Student: The target is the conjugative transfer protein MobI(A/C), from an unclassified Haliea.

Target sequence: MTIHDKDPWYQSFRDLIAVEVSALREQTQSQVNYFWQQHHETHATRPYDEWGRLGLRLRDRSVVFGIEWYLNSYYGPRKKRVVVSKAVTLAADRSAKLAEVTSKLKAWELELTQSLEPQFTIVRRQLDEFVKMNLRAQIYVQRKQKLRSTNG

Starting minibinder: MNNKEFLKEFAKLFKQVQEEEDNFRVDPDDDGSGDDDKYADLEIELLEDLKELKKDFVVLFELFRERQSEEEDEEVEEIARKIIIALESI

Co-folded model of the target and the binder:
């Protein structure tokens, strides 16, 4: 007898979370694509001194995904240049610590972060809740199954 | 799934969690019959798990509302009231 046979709400719960995580990923991916469109248009139409260093990517995880800003640094001579990418870390409230890199951003990059990051912060917090809810629901069902077996 | 559909399905699951909680009959007054009038330690742990899960539902709902751009949220506000009332009924 499986967990799903005795607690059908648990499967509905898992399915709902998975559907919403997928929807959030699609929505966030569209925003990541928008960032890169603006980045590429700026690089195509503006002089080199207006080019940006900021990047944005999604990081897949087992249940959810991460939303990561990163900053590129360039080292070495022009023909052997190495690019080092450093992720912008998150604060306790799940916001990206973009203030720590503001001095390295172009004005158009700063505008994009101000437009996008508030929603990314909320999505990160939602994903955190889904992870917690998955764990709590799993523990509840396993504990309930243990109780049923003990009384049988 | 759009945000309103998610919220409706989310509210249905919240109600199911409440129904699970109600099945544990948390009554400090004895129901009067039988072999016991006390809760087993494991059943107390299950009740605590459900209460924490209900708190998670509320937090997630509030985050959902923060993500919404506010124009068409009468249905969202009604669902919010139902969840808050249900949480307070415990």
């Amino acid at each position: 007898m499986t967990i799903h046979d005795k607690d059908p709400w648990y499967q509905s719960f898992r399915d709902l979370i998975a559907v919403e995580v997928s929807a959030l990923r699609e929505q966030t991916q569209s925003q990541v694509n928008y960032f890169w469109q603006q980045h590429h248009e700026t690089h195509a139409t503006r002089p080199y001194d207006e080019w940006g260093r900021l990047g944005l990517r999604l990081r897949d995880r087992s249940v959810v995904f991460g939303i990561e800003w990163y900053l590129n640094s360039y080292y070495g001579p022009r023909k052997k240049r190495v690019v080092v990418s450093k992720a912008v870390t998150l604060a306790a409230d799940r916001s990206a610590k973009l203030a720590e890199v503001t001095s390295k951003l172009k004005a158009w990059e700063l505008e994009l972060t101000q437009s996008l990051e508030p929603q990314f912060t909320i999505v990160r917090r939602q994903l955190d809740e889904f992870v917690k809810m998955n764990l709590r629901a799993q523990i509840y069902v396993q504990r309930k199954q243990k109780l049923r077996s003990t009384n049988g | 799934m759009n945000n309103k559909e998610f919220l409706k399905e989310f509210a249905k699951l919240f109600k199911q969690v409440q129904e699970e909680e109600d099945n544990f009959r948390v009554d400090p007054d004895d129901d009067g019959s039988g072999d016991d009038d006390k809760y087993a330690d494991l059943e107390i742990e299950l009740l605590e798990d459900l209460k924490e899960l209900k708190k998670d539902f509320v937090v997630l709902f509030e985050l959902f509302r923060e993500r919404q751009s506010e124009e068409e949220d009468e249905e969202v506000e009604e669902i919010a009231r139902k969840i808050i009332i249900a949480l307070e009924s415990i």

Tutor: The structures and binding outcomes here are all computer predictions, with nothing measured.

Student: What does K38E+F64A do?

Tutor: It is predicted to boost binding greatly, and becomes the working design. Both swaps sit in the binder's second helix. Position 38 makes no lasting contact as lysine or glutamate, and position 64 only grazes the target's Gln126, with or without its ring. Elsewhere, binder Glu20 trades packing on target Trp9 for Tyr140. These contacts don't explain so large a gain.

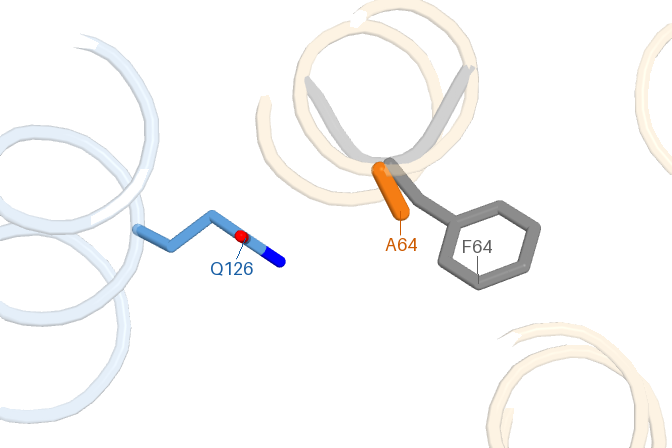
F64A beside target Gln126, with the old side chain gray, the new one orange and target residues blue. In every panel, a dashed line is a polar contact in that particular model; some don't hold up in repeat predictions, and the text doesn't count them.

Student: What about L46I+L50R+E70T?

Tutor: Predicted affinity holds about level, so the working design stays. In the second helix, Ile46 keeps leucine's packing against the target's Tyr140, Arg143 and Lys144, and adds Leu147. Arg50 still lies against Tyr140 and gains a hydrogen bond to it, but brings positive charge near target Lys144, so the effects may cancel. Position 70, in a loop, stays out of the interface.

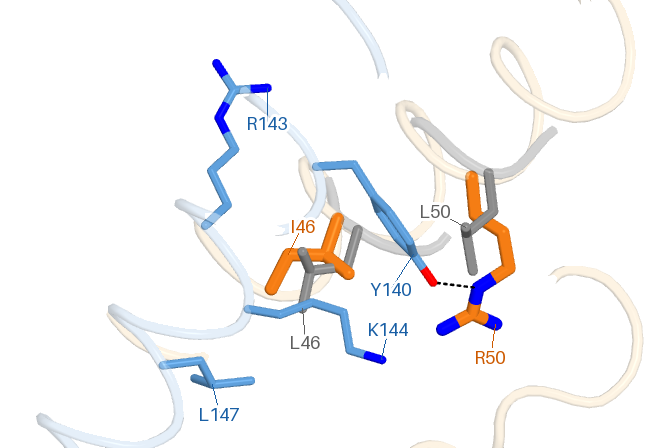
L46I and L50R with target Tyr140, Arg143, Lys144 and Leu147.

Student: And L50Q+R67N?

Tutor: This mutant ranks far lower. Gln50 preserves the contact with target Tyr140. Late in the second helix, Asn67 hydrogen-bonds to the target's Gln27, Gln119 and Gln126, but lacks arginine's salt bridge to target Glu20. Neutral hydrogen bonds may be a poor substitute for that charge pair, though the other swap could contribute.

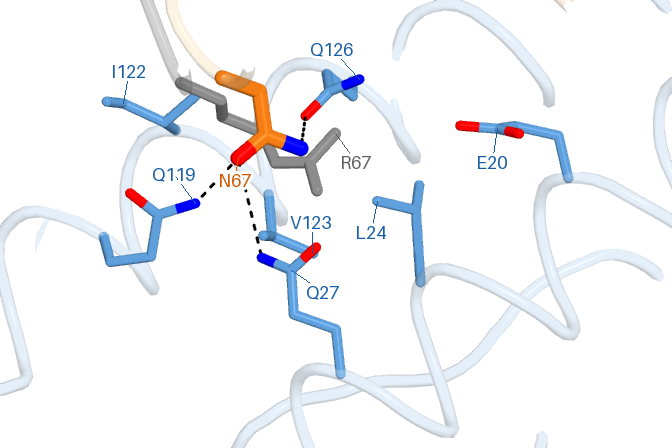
R67N among target residues including Glu20, Gln27, Gln119 and Gln126.

Student: How does F6R+E52Q fare?

Tutor: It is expected to hurt badly. Phe6, in the binder's first helix, rests against the target's Leu16, Glu20 and Phe130. Arginine reaches only Leu16 and Val19, and binder Met1 loses its hold on those two. Position 52 touches target Arg136 either way. The likelier problem is putting a charge where a ring covered a largely hydrophobic patch.

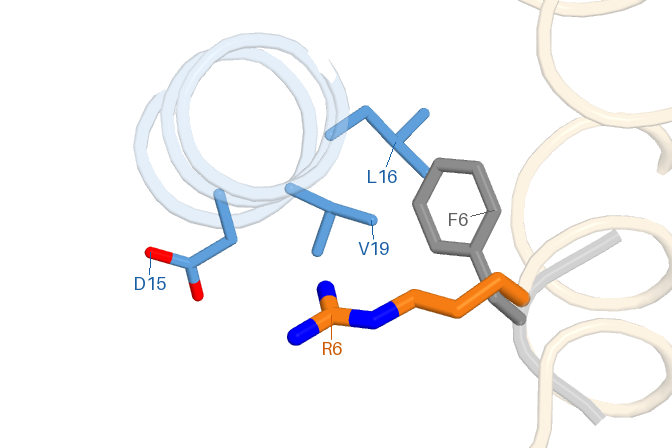
F6R near target Asp15, Leu16 and Val19, with the old binder overlaid on the new pose.

Student: What happens with L63I+R67T+A80K?

Tutor: Predicted affinity decreases sharply, and the binder has no reliable placement, so the new contacts are unknown. Leu63 normally leans on the target's Ile122, Arg125 and Gln126, while Arg67 pairs with its Glu20. Ala80, in the third helix, is off the interface. Isoleucine and threonine branch close to the backbone and suit helices less well, which might compound the loss of arginine's charge.

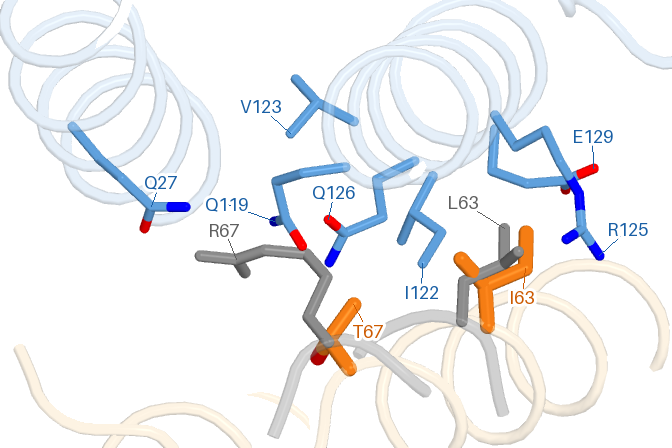
R67T and L63I with target residues including Gln27, Ile122, Arg125 and Gln126.

Student: What comes of Y39F+F57L?

Tutor: The pair is predicted to impair binding. Both swaps trim side chains in the second helix. Without its hydroxyl, residue 39 keeps target Leu147 but loses Asn151. Leu57 keeps target Met133 but no longer reaches Phe13, as the phenylalanine ring does. Either loss could account for the drop.

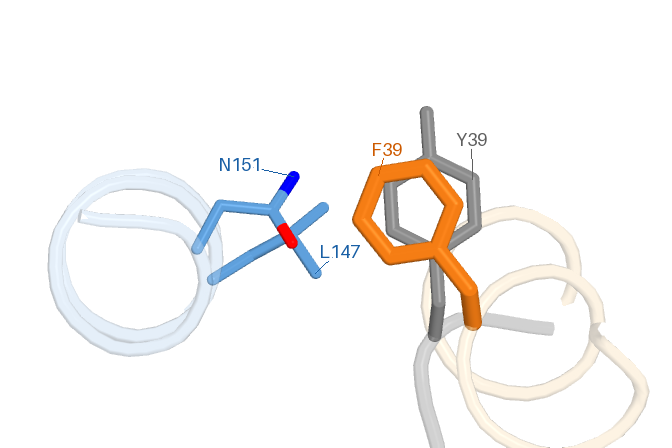
Y39F beside target Leu147 and Asn151.

Student: And if the swaps are F10H+E66Q?

Tutor: They are predicted to diminish binding severely. Phe10, in the first helix, contacts the target's Leu16 and Met133, whereas histidine retains only Leu16. In the second helix, Gln66 gives up glutamate's contact with target Ile122. The binder also shifts, and its Met1 comes away. A smaller, more polar ring probably suits this greasy surface poorly.

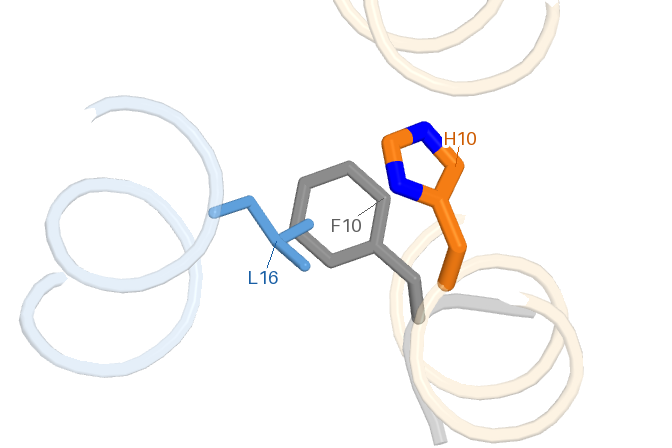
F10H near target Leu16, with the old binder superimposed on the new pose.

Student: Where does F10M+Q16E+D56F rank?

Tutor: About even with the working design, which is retained. Met10 also loses target Met133, yet remains hydrophobic against Leu16, hinting that polarity is histidine's trouble. Binder position 16, in the first helix, touches target Trp9 before and after. In the second helix, Phe56 gives up aspartate's salt bridges to the target's Lys132 and Arg136, but packs against both and Met133, and removes a like charge near Glu129. Those changes may balance.

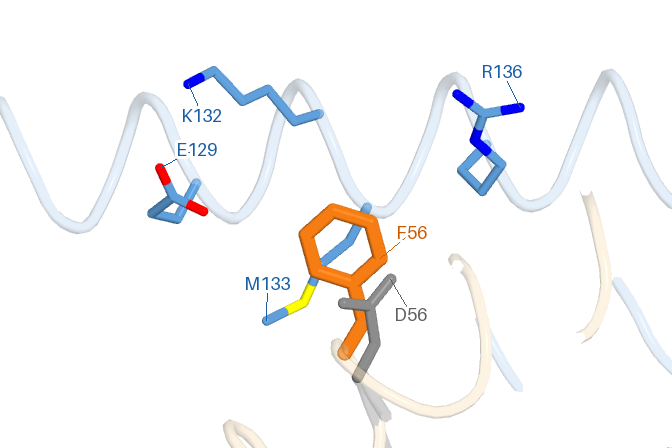
D56F with target Glu129, Lys132, Met133 and Arg136.

Student: What about Q16E+L50R+E66Q?

Tutor: Predicted affinity increases greatly, and this mutant becomes the working design. Binder Glu16 still touches target Trp9, Arg50 takes over leucine's contact with Tyr140, and Gln66 lets go of Ile122. The binder settles differently: its Glu9 gains a hydrogen bond to target Ser12, and its Glu20 no longer sits near the like-charged Asp7. That repositioning may matter, but the swapped residues' own contacts don't explain the gain, and none can be credited alone.

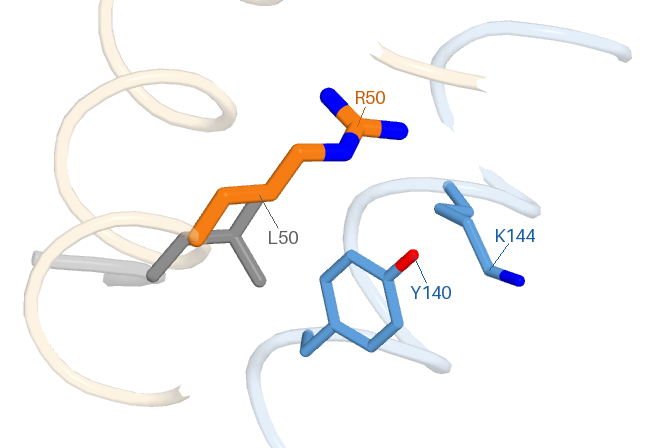
L50R beside target Tyr140 and Lys144.

Student: On that background, what does F6R+L46I do?

Tutor: It ranks lower. Phe6 now covers the target's Leu16, Val19 and Glu20, while arginine there makes no lasting contact, and binder Met1 again detaches. Ile46 keeps all of leucine's partners, so suspicion falls mainly on the missing ring.

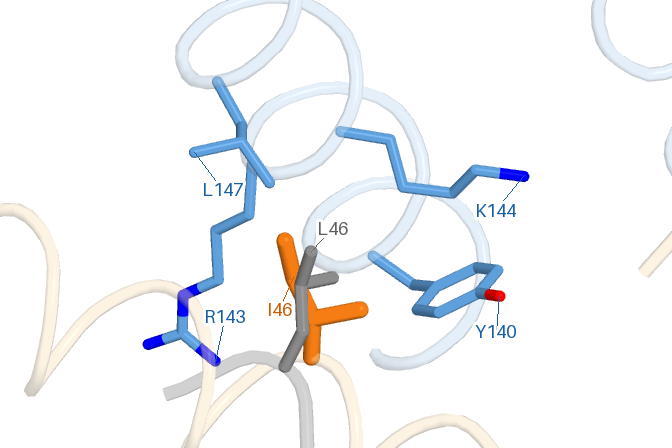
L46I with target Tyr140, Arg143, Lys144 and Leu147.

Student: How about F6Y+D56N?

Tutor: Predicted binding is essentially unchanged, and the working design stays. Tyr6 preserves the ring's packing, and its hydroxyl can account for a new hydrogen bond to target Glu20. Asn56 remains against target Met133 but forfeits the salt bridge to Arg136. The changes may offset each other, or both may matter little.

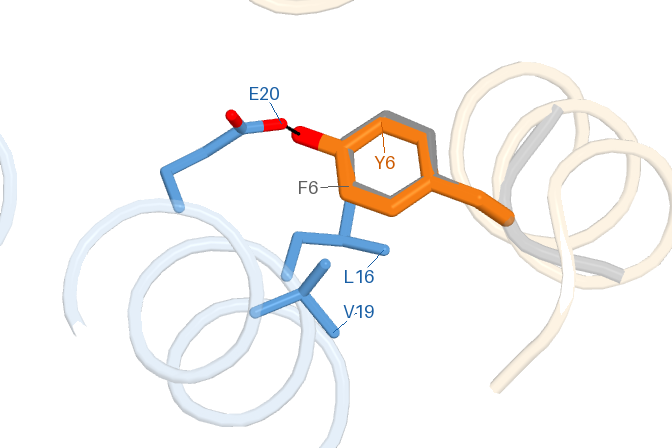
F6Y with target Leu16, Val19 and Glu20.

Student: What is the outcome of F10H+F57S+L63I?

Tutor: The combination is expected to hurt greatly, and no dependable binding position emerges. In the working design, Phe10 meets the target's Leu16, Phe57 its Trp9 and Phe13, and Leu63 its Gln126 and Phe130. Making both phenylalanine sites polar while reshaping the leucine plausibly removes too much hydrophobic support.

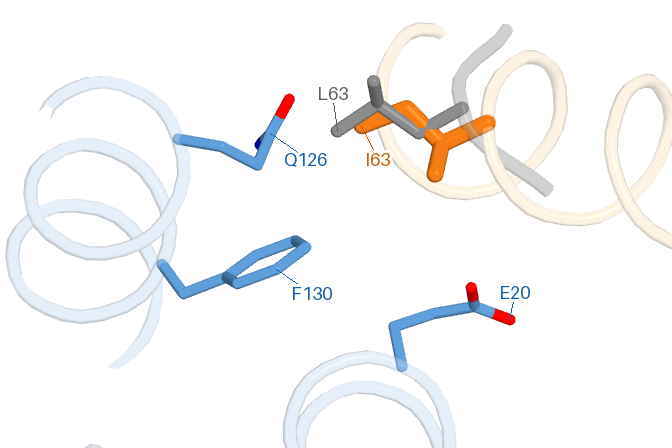
L63I near target Glu20, Gln126 and Phe130.

Student: And F6R+E20Q+A80K?

Tutor: Predicted affinity falls steeply. The binder's Glu20, in its first helix, hydrogen-bonds to target Tyr140 and forms salt bridges with Lys144 and Arg148. Neutral glutamine holds none of these. Arg6 again finds no stable partner, and position 80 remains out of contact. Losing contacts at both ends of the first helix probably explains the drop.

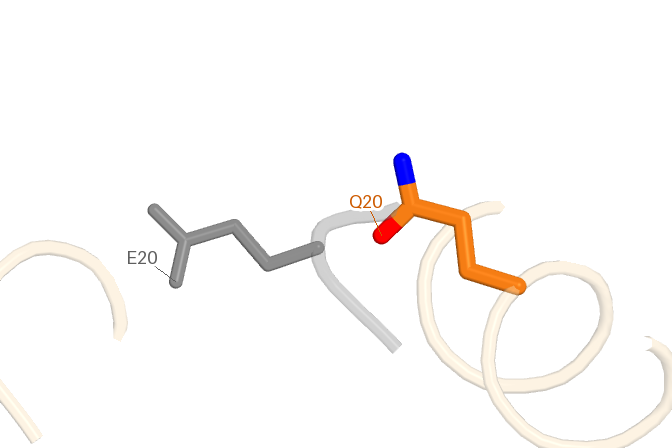
E20Q with the old binder overlaid on the new pose, and no target residue close enough to show.

Student: What does F10H+V59L give?

Tutor: A much lower ranking. Position 59, in the second helix, touches target Met133 as either valine or leucine. His10 loses target Leu16, the binder shifts, and its Met1 and Phe6 lose that leucine too. This again suggests that position 10 needs a nonpolar side chain.

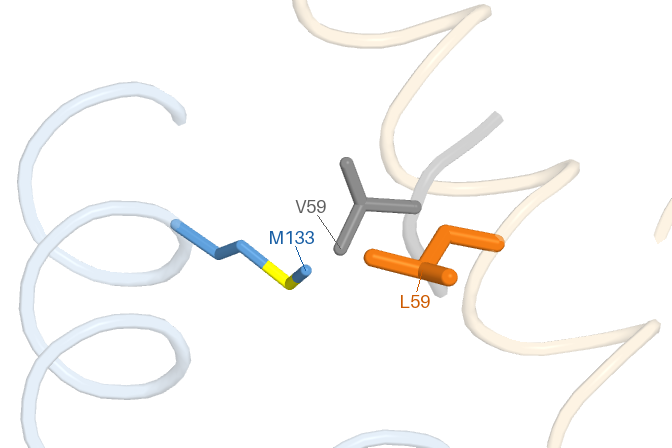
V59L beside target Met133.

Student: What about F10H+E43L+L46I?

Tutor: This mutant is predicted to impair binding heavily, and its placement is too uncertain to read contacts from. Beforehand, Glu43 and Leu46 in the second helix both touch target Leu147, and Phe10 touches Leu16. Ile46 has appeared in a mutant that held level, whereas histidine keeps accompanying large drops. His10 is therefore the main suspect, although Leu43 isn't cleared.

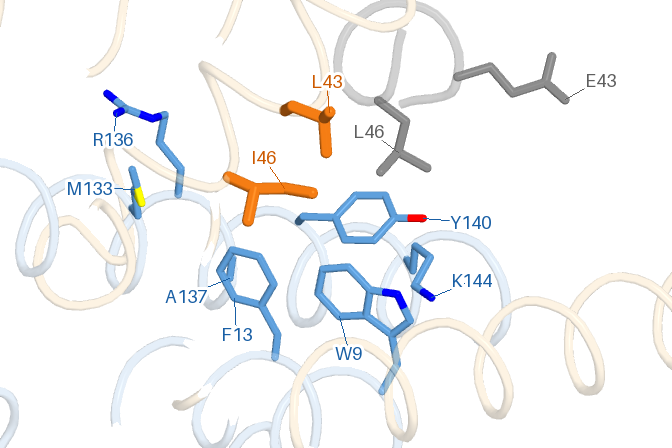
L46I and E43L with target residues including Arg136, Tyr140 and Lys144, the mutant overlaid on the earlier design's pose.

Student: How does E20A+A64Y+R67K do?

Tutor: It is predicted to diminish binding. Binder Ala20 only brushes target Tyr140 and cannot pair with Lys144 or Arg148. Tyr64, unlike alanine, hydrogen-bonds to the target's Glu20 and packs against Gln126. Lys67 stays positive, but contacts target Ile122 and Gln126 instead of pairing with Glu20. The binder shifts, and the new contacts apparently fail to repay the lost salt bridges.

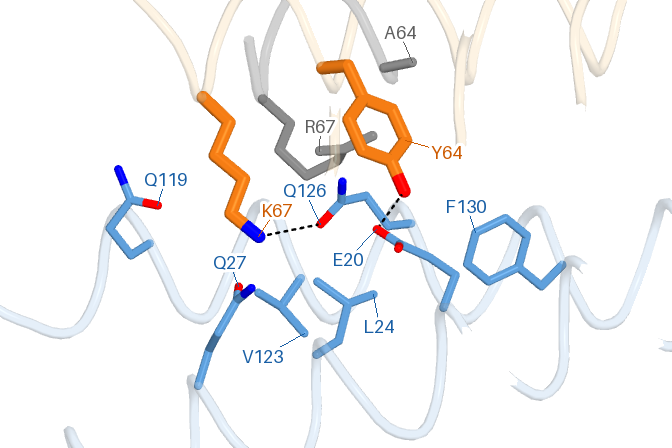
R67K and A64Y near target Glu20, Gln126 and Phe130, with the old binder superimposed on the new pose.

Student: And L13W+E43Y+L53W?

Tutor: Predicted affinity decreases markedly. Leu13, in the first helix, nestles among the target's Trp9, Ser12, Phe13 and Leu16. Tryptophan there gains a hydrogen bond to Ser12, but loses Phe13, Leu16 and a backbone hydrogen bond to Trp9. In the second helix, Trp53 keeps target Trp9 and Tyr140 but loses Ala137, and Tyr43 scarcely reaches Leu147. The rings may be too bulky to seat properly.

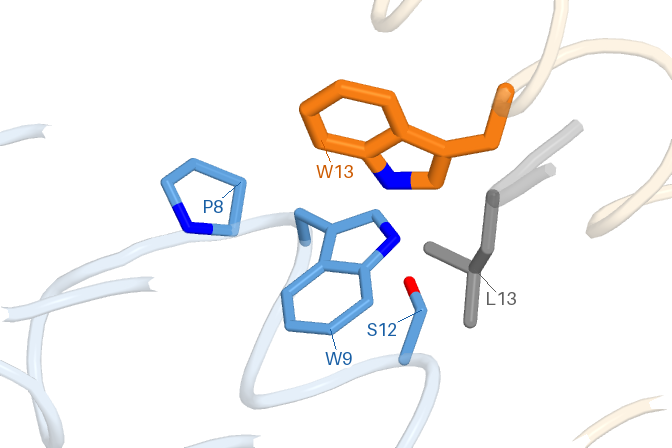
L13W near target Pro8, Trp9 and Ser12, with the old binder overlaid on the new pose.

Student: Which design is best overall?

Tutor: The one combining K38E+F64A with Q16E+L50R+E66Q. It ranks far above the start, with a confidently predicted interface.

Final sequence: MNNKEFLKEFAKLFKEVQEEEDNFRVDPDDDGSGDDDEYADLEIELLEDRKELKKDFVVLFELARQRQSEEEDEEVEEIARKIIIALESI

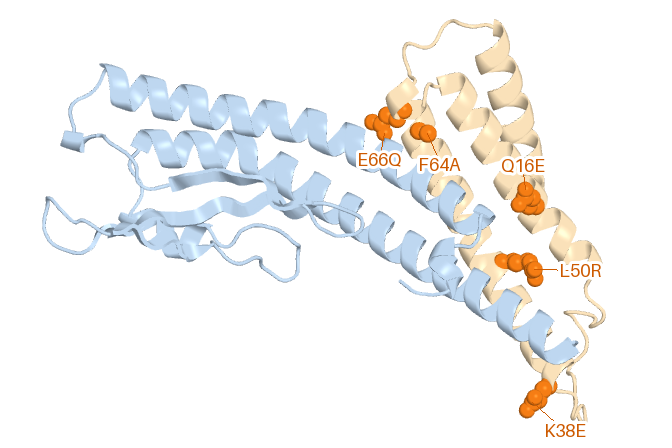
The final complex, with the target pale blue, the binder pale orange and side chains that differ from the start as orange spheres.

Student: So what does this target want from a binder?

Tutor: The predictions favor two helices that cover its hydrophobic surface and pair with nearby charges. Swaps always come in groups, so preferences at single positions are inferences.

Around the target's Trp9, Phe13, Leu16 and Val19, they favor an aromatic ring at binder position 6, phenylalanine or perhaps methionine at 10, leucine at 13 and 53, and phenylalanine at 57. Leu63 covers target Gln126 and Phe130, while leucine or isoleucine at 46 and Tyr39 cover the stretch from Tyr140 to Asn151.

For charge pairs, they favor binder Glu20 facing target Lys144 and Arg148, and binder Arg67 facing target Glu20. Binder Glu45 and Asp49 also pair with target Arg143, though neither is tested. Position 56 seems more forgiving. The best design also has Glu16, Glu38, Arg50, Ala64 and Gln66, whose individual contributions are unresolved.

The predictions argue against arginine at 6, histidine at 10, smaller side chains at 57, removing the charge at 20, replacing Arg67 or Leu63, and crowding 13 and 53 with tryptophan.